Biochemist: Let's start with the surface that this 94-residue minibinder covers on its target, an Hpt domain protein from Marinomonas. Hpt domains typically pass phosphoryl groups along bacterial signaling relays. Here are the two chains.
Target: MTSTAKQFDYHDFKWRLGENTELMKVVVSEFLNEAYSFLEAIEDEVTAKNWNQVAPLAHKVKGASSEVSSLYLPSLAKKLELAARDELVDEVLLYKADLKKHFDALAEEMRVEFDL
Starting binder: NDEFDQLVEVAEGLLELLEKNRDEESEEFLDEVLPLLAEAIELLDEVEEAQSAGSSNSETQSIMESIWRLLMRGIRMILRRRKRRRRRRRRRRR

In silico complex, binder last:
Amino acid sequence: MTSTAKQFDYHDFKWRLGENTELMKVVVSEFLNEAYSFLEAIEDEVTAKNWNQVAPLAHKVKGASSEVSSLYLPSLAKKLELAARDELVDEVLLYKADLKKHFDALAEEMRVEFDL
Amino acid sequence: NDEFDQLVEVAEGLLELLEKNRDEESEEFLDEVLPLLAEAIELLDEVEEAQSAGSSNSETQSIMESIWRLLMRGIRMILRRRKRRRRRRRRRRR
Repeated sequence: MTSTAKQFDYHDFKWRLGENTELMKVVVSEFLNEAYSFLEAIEDEVTAKNWNQVAPLAHKVKGASSEVSSLYLPSLAKKLELAARDELVDEVLLYKADLKKHFDALAEEMRVEFDL
Repeated sequence: NDEFDQLVEVAEGLLELLEKNRDEESEEFLDEVLPLLAEAIELLDEVEEAQSAGSSNSETQSIMESIWRLLMRGIRMILRRRKRRRRRRRRRRR
């Protein structure tokens, strides 16, 4: 499903960085490393049932993914943040899975686009 | 060296981005972001001088990491500021 959907707004991202494609590649490389690290930490905290630690990590994913014009991650990360804050475990598990699925699709799209 | 050259390219990219948007940004925003770039440039000069004098990778690595953080902070401030607002409604009307 996600493999055929556009995962980020390339034109918006390019405009935001002044049409500098080399700078876009640098920012994407940093984003992929950082977001992957946040998602690993989220998995660890969900496993440990540390809901109050999941919310701030989800907030960081929301911010980072917004910076690269991600179409889906900011809203999914927001939903995860709110579910974790309210300790709605089933929703945490649902949004965590959806967030990871869309991150994986985004990461693949970005690696192809920027030759990473 | 390759790492130093990459930092210079990123710094030049940030400078070009700020110059391209200079007339569109508030003085308050520029007052926050320009010092980051100025500090990064000063540290780049320091690294270049140290490496020309034969300093080791370990002696300049911490400074290069600081330059990276300054540049990325500046770039991220610009990314957060530059958001498209009405692009979907404009496209539909045209």
What does the binder sit on?

Structural biologist: It sits on a patch that is greasy in the middle and charged around it. The target's F13, W15, L17, L23, V26 and V27 supply the hydrophobic surface, and E22, E30, E34 and E67 supply negative charge. R16 is a positive spot, and G18, E19 and N20 form a loop. The binder covers this with helices 1 and 3, plus the loop after helix 3. Its V10, W68, M72, I75 and L79 lie on the greasy part, R76 and R80 pair with acids, and R82 holds the backbone of W15 and R16. All of this is computed: the structures are models, and "better" or "worse" means a predicted interface score, not a measured affinity.

Biochemist: Step 1 combines E9R, W68L and R85A. In the starting design, E9 on helix 1 and R85 on helix 4 have no steady target contact, while W68 on helix 3 rests against the target's V26. How does the trio do?

Structural biologist: It is predicted to be beneficial, so all three edits are carried into the reference. R9 now forms a salt bridge with the target's E22, where E9 had the same charge as that residue. L68 only grazes V26 and E30, and A85 touches nothing. The new charge pairing is a likely contributor, but the edits came together, so none can claim the gain.

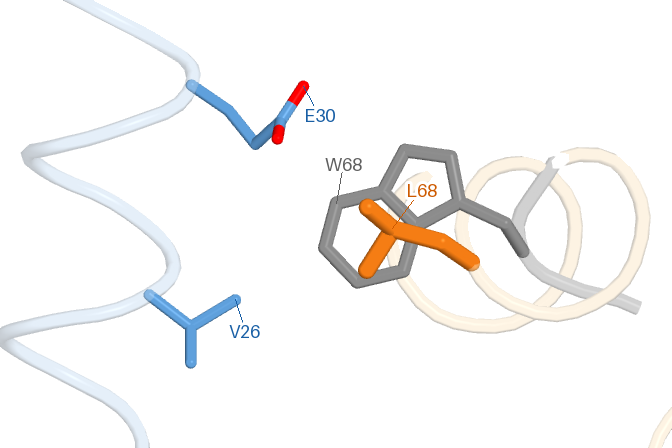
W68L on the binder, with the old side chain in gray, the new one in orange and the target's V26 and E30 in blue. Dashes in these pictures mark polar contacts in a single prediction; some don't hold up in repeat predictions, and the text doesn't count them.

Biochemist: Step 2 adds V10T and N21V, both on helix 1. V10 packs against the target's L23 in the reference, and N21 has no steady contact.

Structural biologist: This pair is also expected to help, and both edits join the reference. The contacts at the edited positions don't explain it: T10 makes only light contact with L23 and V26, and V21 makes none. The changes appear nearby, where the binder's K20 now packs on G18, L68 on E30 and I75 on L23. Those may matter, but the link is a guess.

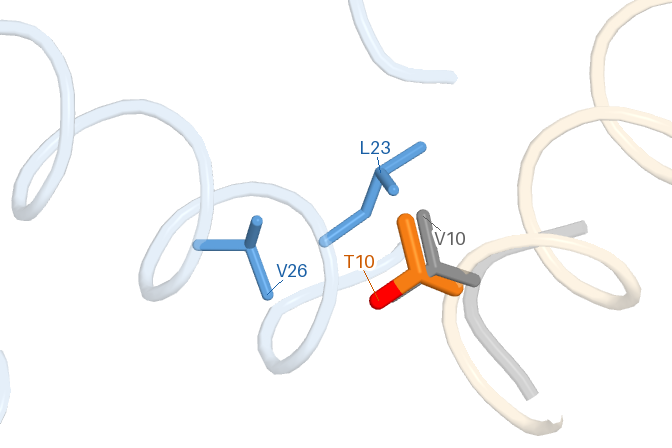
V10T on the binder, beside the target's L23 and V26.

Biochemist: Step 3 is R76N, I78Q and K83D. R76 has salt bridges to the target's E34 and E67, I78 lightly touches R16, and K83 packs on R16 despite their like charges.

Structural biologist: The trio is predicted to be strongly deleterious, and the reference stays put. The modelled complex is too uncertain for its new contacts to be read. Asparagine is neutral, so N76 cannot replace the salt bridges to two acids, which is a plausible part of the loss. The shares of I78Q and K83D remain unknown.

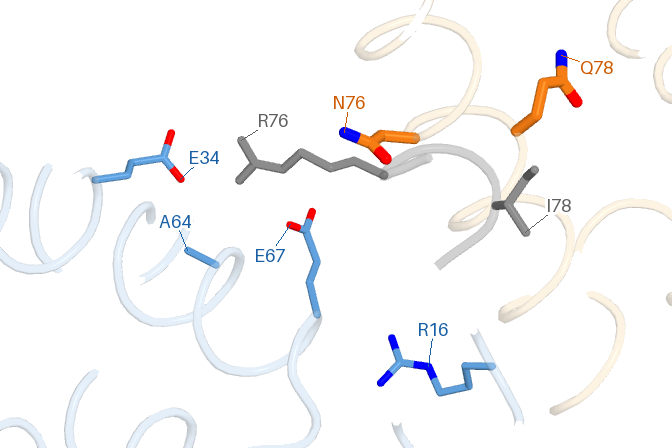
R76N and I78Q, with the variant laid onto the earlier design's pose, near the target's R16, E34, A64 and E67.

Biochemist: Step 4 tries D5N, G13N and R86K. D5 and R86 have no steady contact, and G13 just brushes the target's N20 and L23.

Structural biologist: Together they are predicted to be neutral, so the reference is unchanged. N13 does gain hydrogen bonds to N20 and E22 and packs on L23, while N5 and K86 remain without contacts. Elsewhere, R9 loses its packing on E22 and R80 its packing on E67, so gains and losses may cancel.

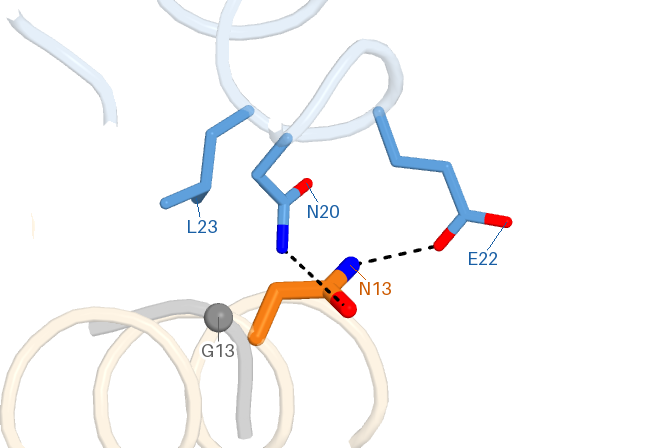
G13N on the binder, near the target's N20, E22 and L23.

Biochemist: Step 5 is K20N with R80Y. K20's side chain hydrogen-bonds to the backbone of the target's G18 and packs there, and R80 has a salt bridge with E67.

Structural biologist: This one is predicted to diminish binding, and the reference stands. N20 on the binder keeps the hydrogen bond to G18 but not the packing. Y80 has no steady contact at all. An uncharged tyrosine cannot form the salt bridge to E67, which probably contributes, though the two edits aren't separated.

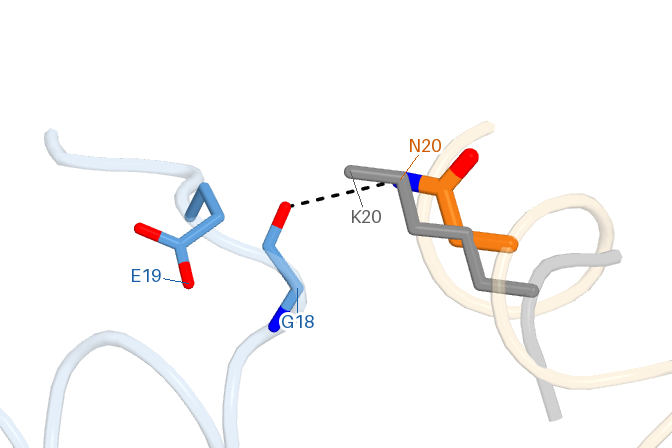
K20N on the binder, close to the target's G18 and E19.

Biochemist: Step 6 returns to G13N, now with L17V and E65R. The binder's L17 packs on the target's own L17, and E65 touches nothing.

Structural biologist: The set is predicted to be neutral and isn't adopted. N13 bonds to the target's N20 and E22, and V17 packs on L17, N20 and L23. R65 finds no partner. Valine is still hydrophobic, which may be why this greasy spot tolerates it. Against that, R9, L68 and R80 each lose packing on an acid.

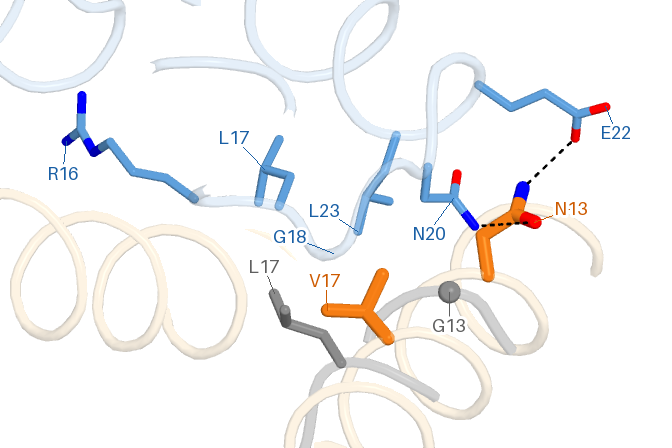
L17V and G13N on the binder, with the target's R16, L17, G18, N20, E22 and L23.

Biochemist: Step 7 combines S62R, R80K and R82M. S62 has no contact, R80 pairs with E67, and R82 hydrogen-bonds to the backbone of W15 and R16 while packing on both.

Structural biologist: It is expected to hurt, so the reference holds. M82 still packs on W15 and R16, but its hydrogen bonds are gone, as methionine's side chain is a poor substitute for arginine's there. K80 keeps the positive charge yet loses steady contact with E67, and R62 adds nothing. Either loss, or both, could lie behind the result.

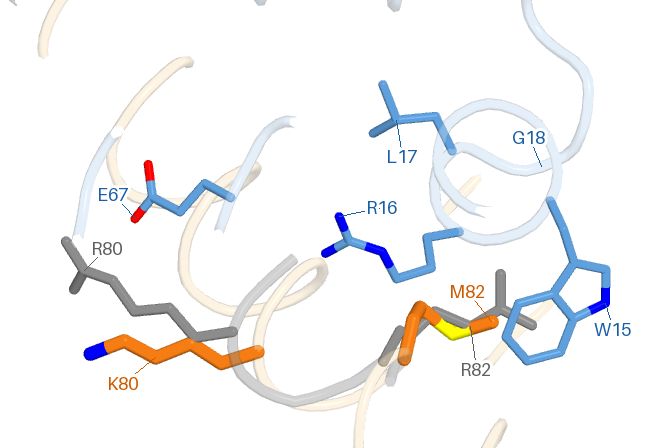
R82M and R80K on the binder, near the target's W15, R16, L17, G18 and E67.

Biochemist: Step 8 is G13N and L17V again, without E65R. The old contacts are the same: G13 brushing N20 and L23, and leucine on the target's L17.

Structural biologist: Neutral is the prediction here too, and the reference doesn't move. N13 bonds to N20, and V17 again packs on the target's L17, N20 and L23. Compared with step 6, leaving out E65R makes no clear difference, which fits a residue that touches nothing.

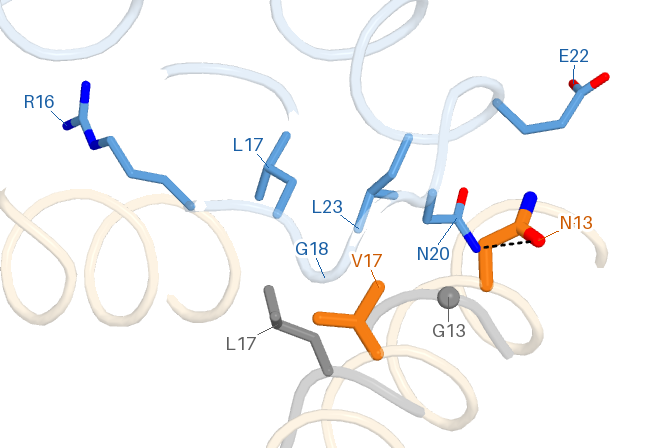
L17V and G13N without E65R, shown with the target's R16, L17, G18, N20, E22 and L23.

Biochemist: Step 9 is R76Y, L79N and R84L. R76 bridges E34 and E67. L79 packs on F13, R16 and L17, and its backbone bonds to R16. R84 has no steady contact in the reference.

Structural biologist: The combination is predicted to be deleterious and is dropped. Y76 still packs on E67 but has no charge to offer the two acids. N79 gains hydrogen bonds to R16 and E67 but loses F13, and L84 stays free. A polar side chain in a greasy pocket and a lost positive charge are both reasonable suspects.

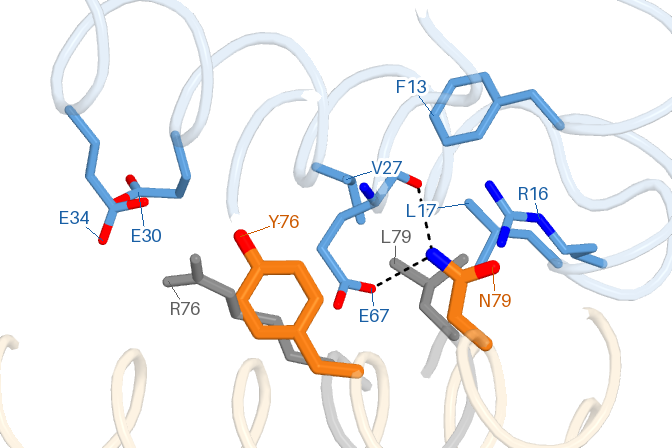
L79N and R76Y on the binder, with the target's F13, R16, L17, V27, E30, E34 and E67.

Biochemist: Step 10 puts L79F with R82Q. So leucine becomes a larger, aromatic residue, and the arginine that holds the backbone of W15 and R16 becomes glutamine.

Structural biologist: That pair is also predicted to diminish binding, leaving the reference as it was. F79 packs on R16, L17, V27 and E67 but no longer on F13. Q82 keeps a hydrogen bond to the backbone of R16 but loses W15. R80's salt bridge to E67 disappears too. Greasiness alone may not be enough at position 79, where size could matter, but R82Q clouds that reading.

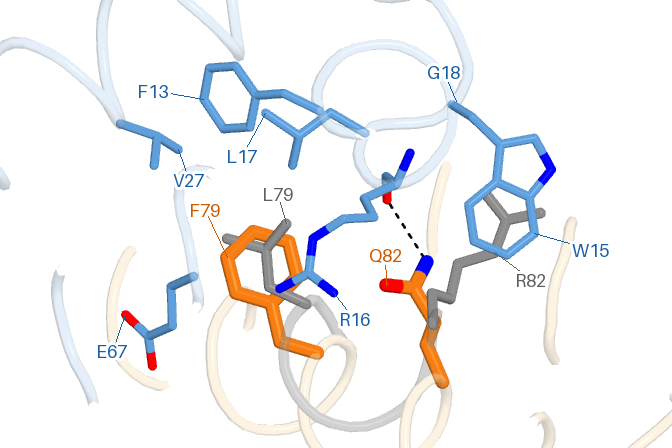
L79F and R82Q on the binder, near the target's F13, W15, R16, L17, G18, V27 and E67.

Biochemist: Step 11 is Q6L, T10Y and K83Q. Q6 lightly touches E22 and V26, T10 does the same with L23 and V26, and K83 packs on R16.

Structural biologist: The outcome is predicted to be neutral, so none is carried forward. Y10 packs on E22, L23 and V26, L6 only skims E22, and Q83 makes no steady contact. Removing K83's charge from beside R16 might have been expected to help, but no net gain appears. L68 loses its packing on E30, which may offset what tyrosine adds.

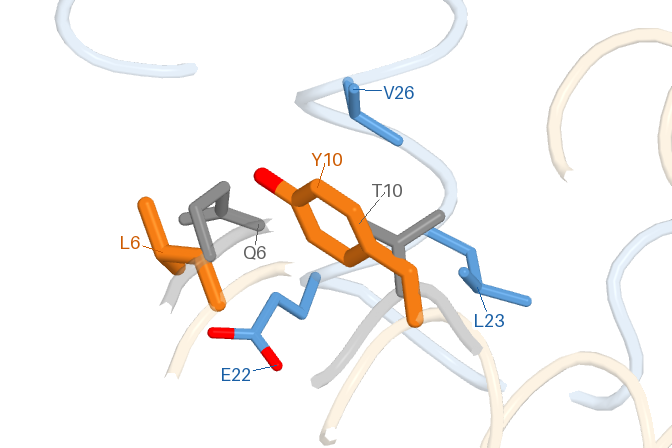
T10Y and Q6L on the binder, beside the target's E22, L23 and V26.

Biochemist: Step 12 is S52G on helix 2 and R86K on helix 4. Neither old residue has a steady target contact.

Structural biologist: This pair is predicted to be neutral, and the reference remains. G52 and K86 don't make steady contacts either. Lysine also keeps arginine's positive charge, so little changes at the interface.

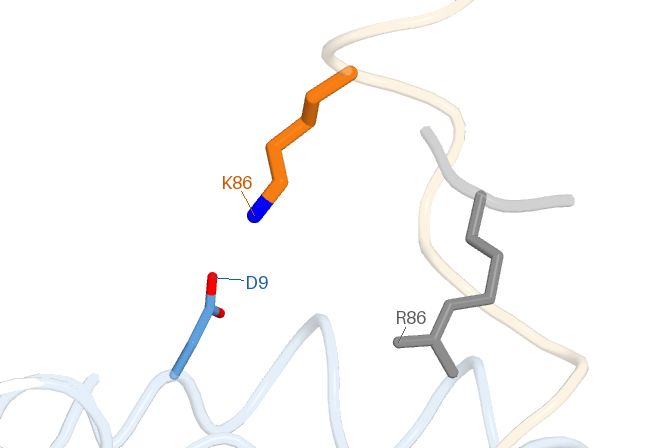
R86K, with the old binder laid onto the new pose, near the target's D9.

Biochemist: Step 13 is Q6N, L68M and L79G. Q6 skims E22 and V26, L68 packs on E30, and L79 packs on F13, R16 and L17.

Structural biologist: It is predicted to be strongly deleterious, so the reference is kept. N6 still skims V26, and M68 packs on both V26 and E30, so neither shows an obvious loss. G79 barely reaches R16. Glycine has no side chain to fill the space leucine occupied, which makes L79G the likeliest cause, though not an isolated one.

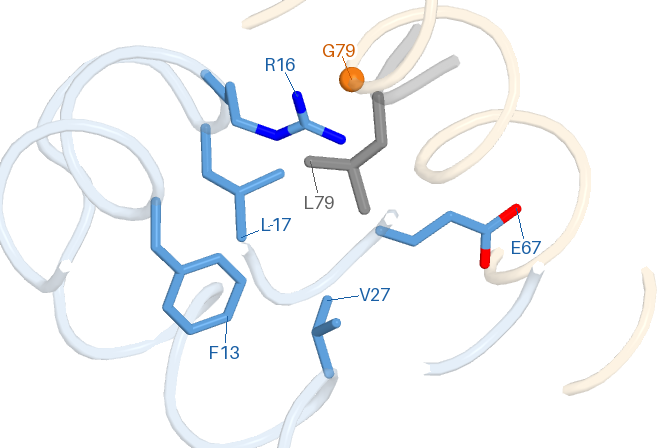
L79G on the binder, with the target's F13, R16, L17, V27 and E67.

Biochemist: Step 14 stays on helix 2, with D31N and A38E. Neither D31 nor A38 reaches the target.

Structural biologist: The prediction is neutral, with no change to the reference. N31 and E38 don't reach it either, so the interface has little reason to respond.

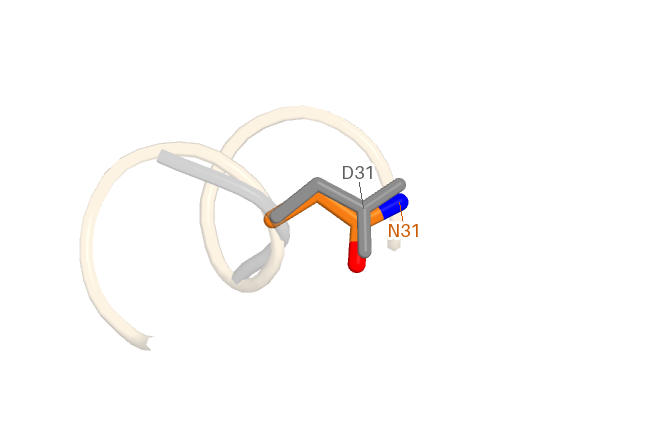
D31N on the binder, with no target residue close enough to be drawn.

Biochemist: Step 15 pairs G13N with D23P, both on helix 1. G13 brushes N20 and L23, and D23 has no steady contact.

Structural biologist: Again neutral by prediction, and not adopted. N13 bonds to N20 and E22, as before, while R9 and R80 lose packing on their acids. P23 touches nothing. Proline often disturbs helices, so a neutral interface prediction is no assurance that the binder folds as well.

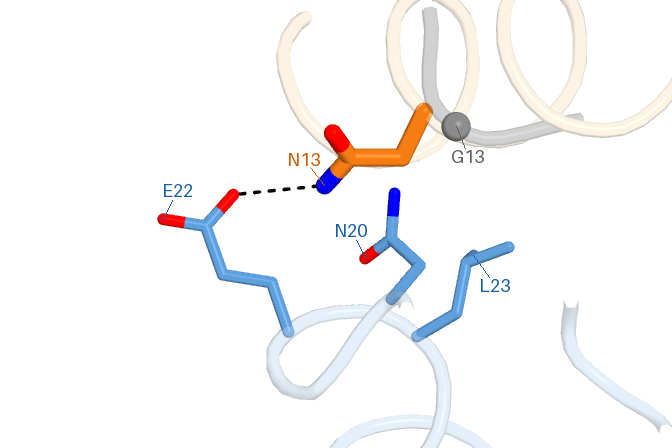
G13N on the binder, near the target's N20, E22 and L23.

Biochemist: Step 16 is R9K and L17R. R9 pairs with E22, and the binder's L17 packs on the target's L17.

Structural biologist: The pair is predicted to be strongly deleterious, and the reference survives. K9 and R17 both lack steady contacts, the whole pose shifts, and K20 loses its hold on G18. Placing a charge where leucine met leucine is a likely problem, but R9K may share the blame.

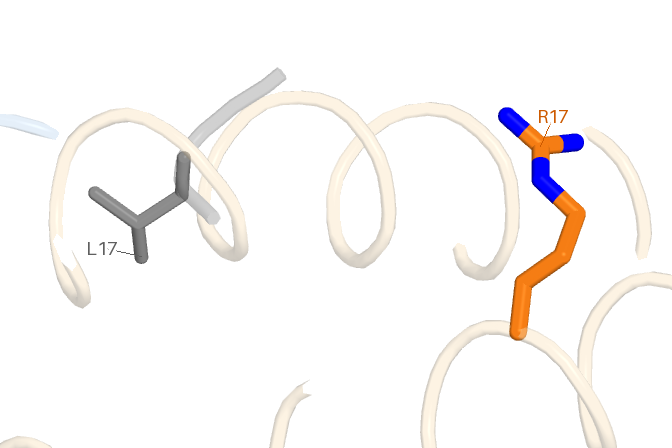
L17R, with the old binder laid onto the new pose and no target residue close enough to be drawn.

Biochemist: So which design comes out best?

Structural biologist: The reference from step 2, which carries E9R, V10T, N21V, W68L and R85A. It is predicted to be better than the starting design, with a confident modelled interface.
Best design: NDEFDQLVRTAEGLLELLEKVRDEESEEFLDEVLPLLAEAIELLDEVEEAQSAGSSNSETQSIMESILRLLMRGIRMILRRRKRARRRRRRRRR

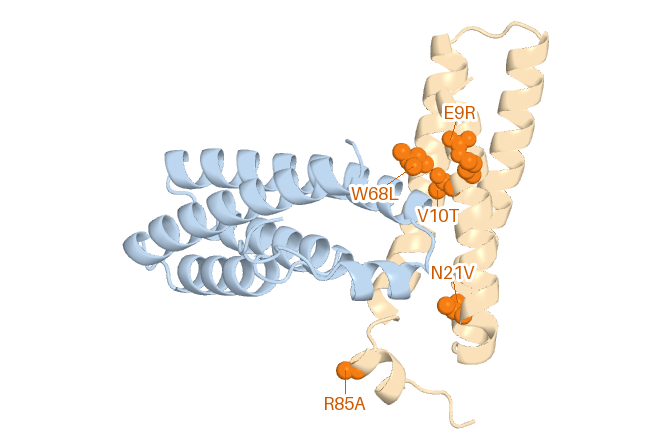
The whole final complex, with the target in pale blue, the binder in pale orange and the side chains that differ from the start as orange spheres.

Biochemist: What does this target want from a binder, then?

Structural biologist: The predictions favor a greasy core ringed by positive charge. Position 79 looks most demanding: asparagine, phenylalanine and glycine all appear in losing sets, so leucine against F13, R16 and L17 is the safest choice. Position 17 should stay hydrophobic. Valine is tolerated alongside G13N, while arginine appears in a large loss.

Biochemist: And the charged positions?

Structural biologist: Keep arginine at 76, facing E34 and E67, and at 80, facing E67. Every set that replaces either one is predicted to do worse, even when lysine takes over at 80. Keep arginine at 82 as well, for the backbone of W15 and R16. At position 9, arginine suits E22 better than glutamate would, judging by charge. These edits always came in company, so each lesson is a leaning, not a proof.

Biochemist: Where is there freedom?

Structural biologist: Position 13 accepts asparagine without a predicted gain, despite its new hydrogen bonds, and position 10 accepts threonine or tyrosine. Helix 2 positions that never reach the target matter little to the predicted interface. What to avoid is a polar or shrunken residue at 79, a charge at 17, and the loss of the arginines that face the target's acids.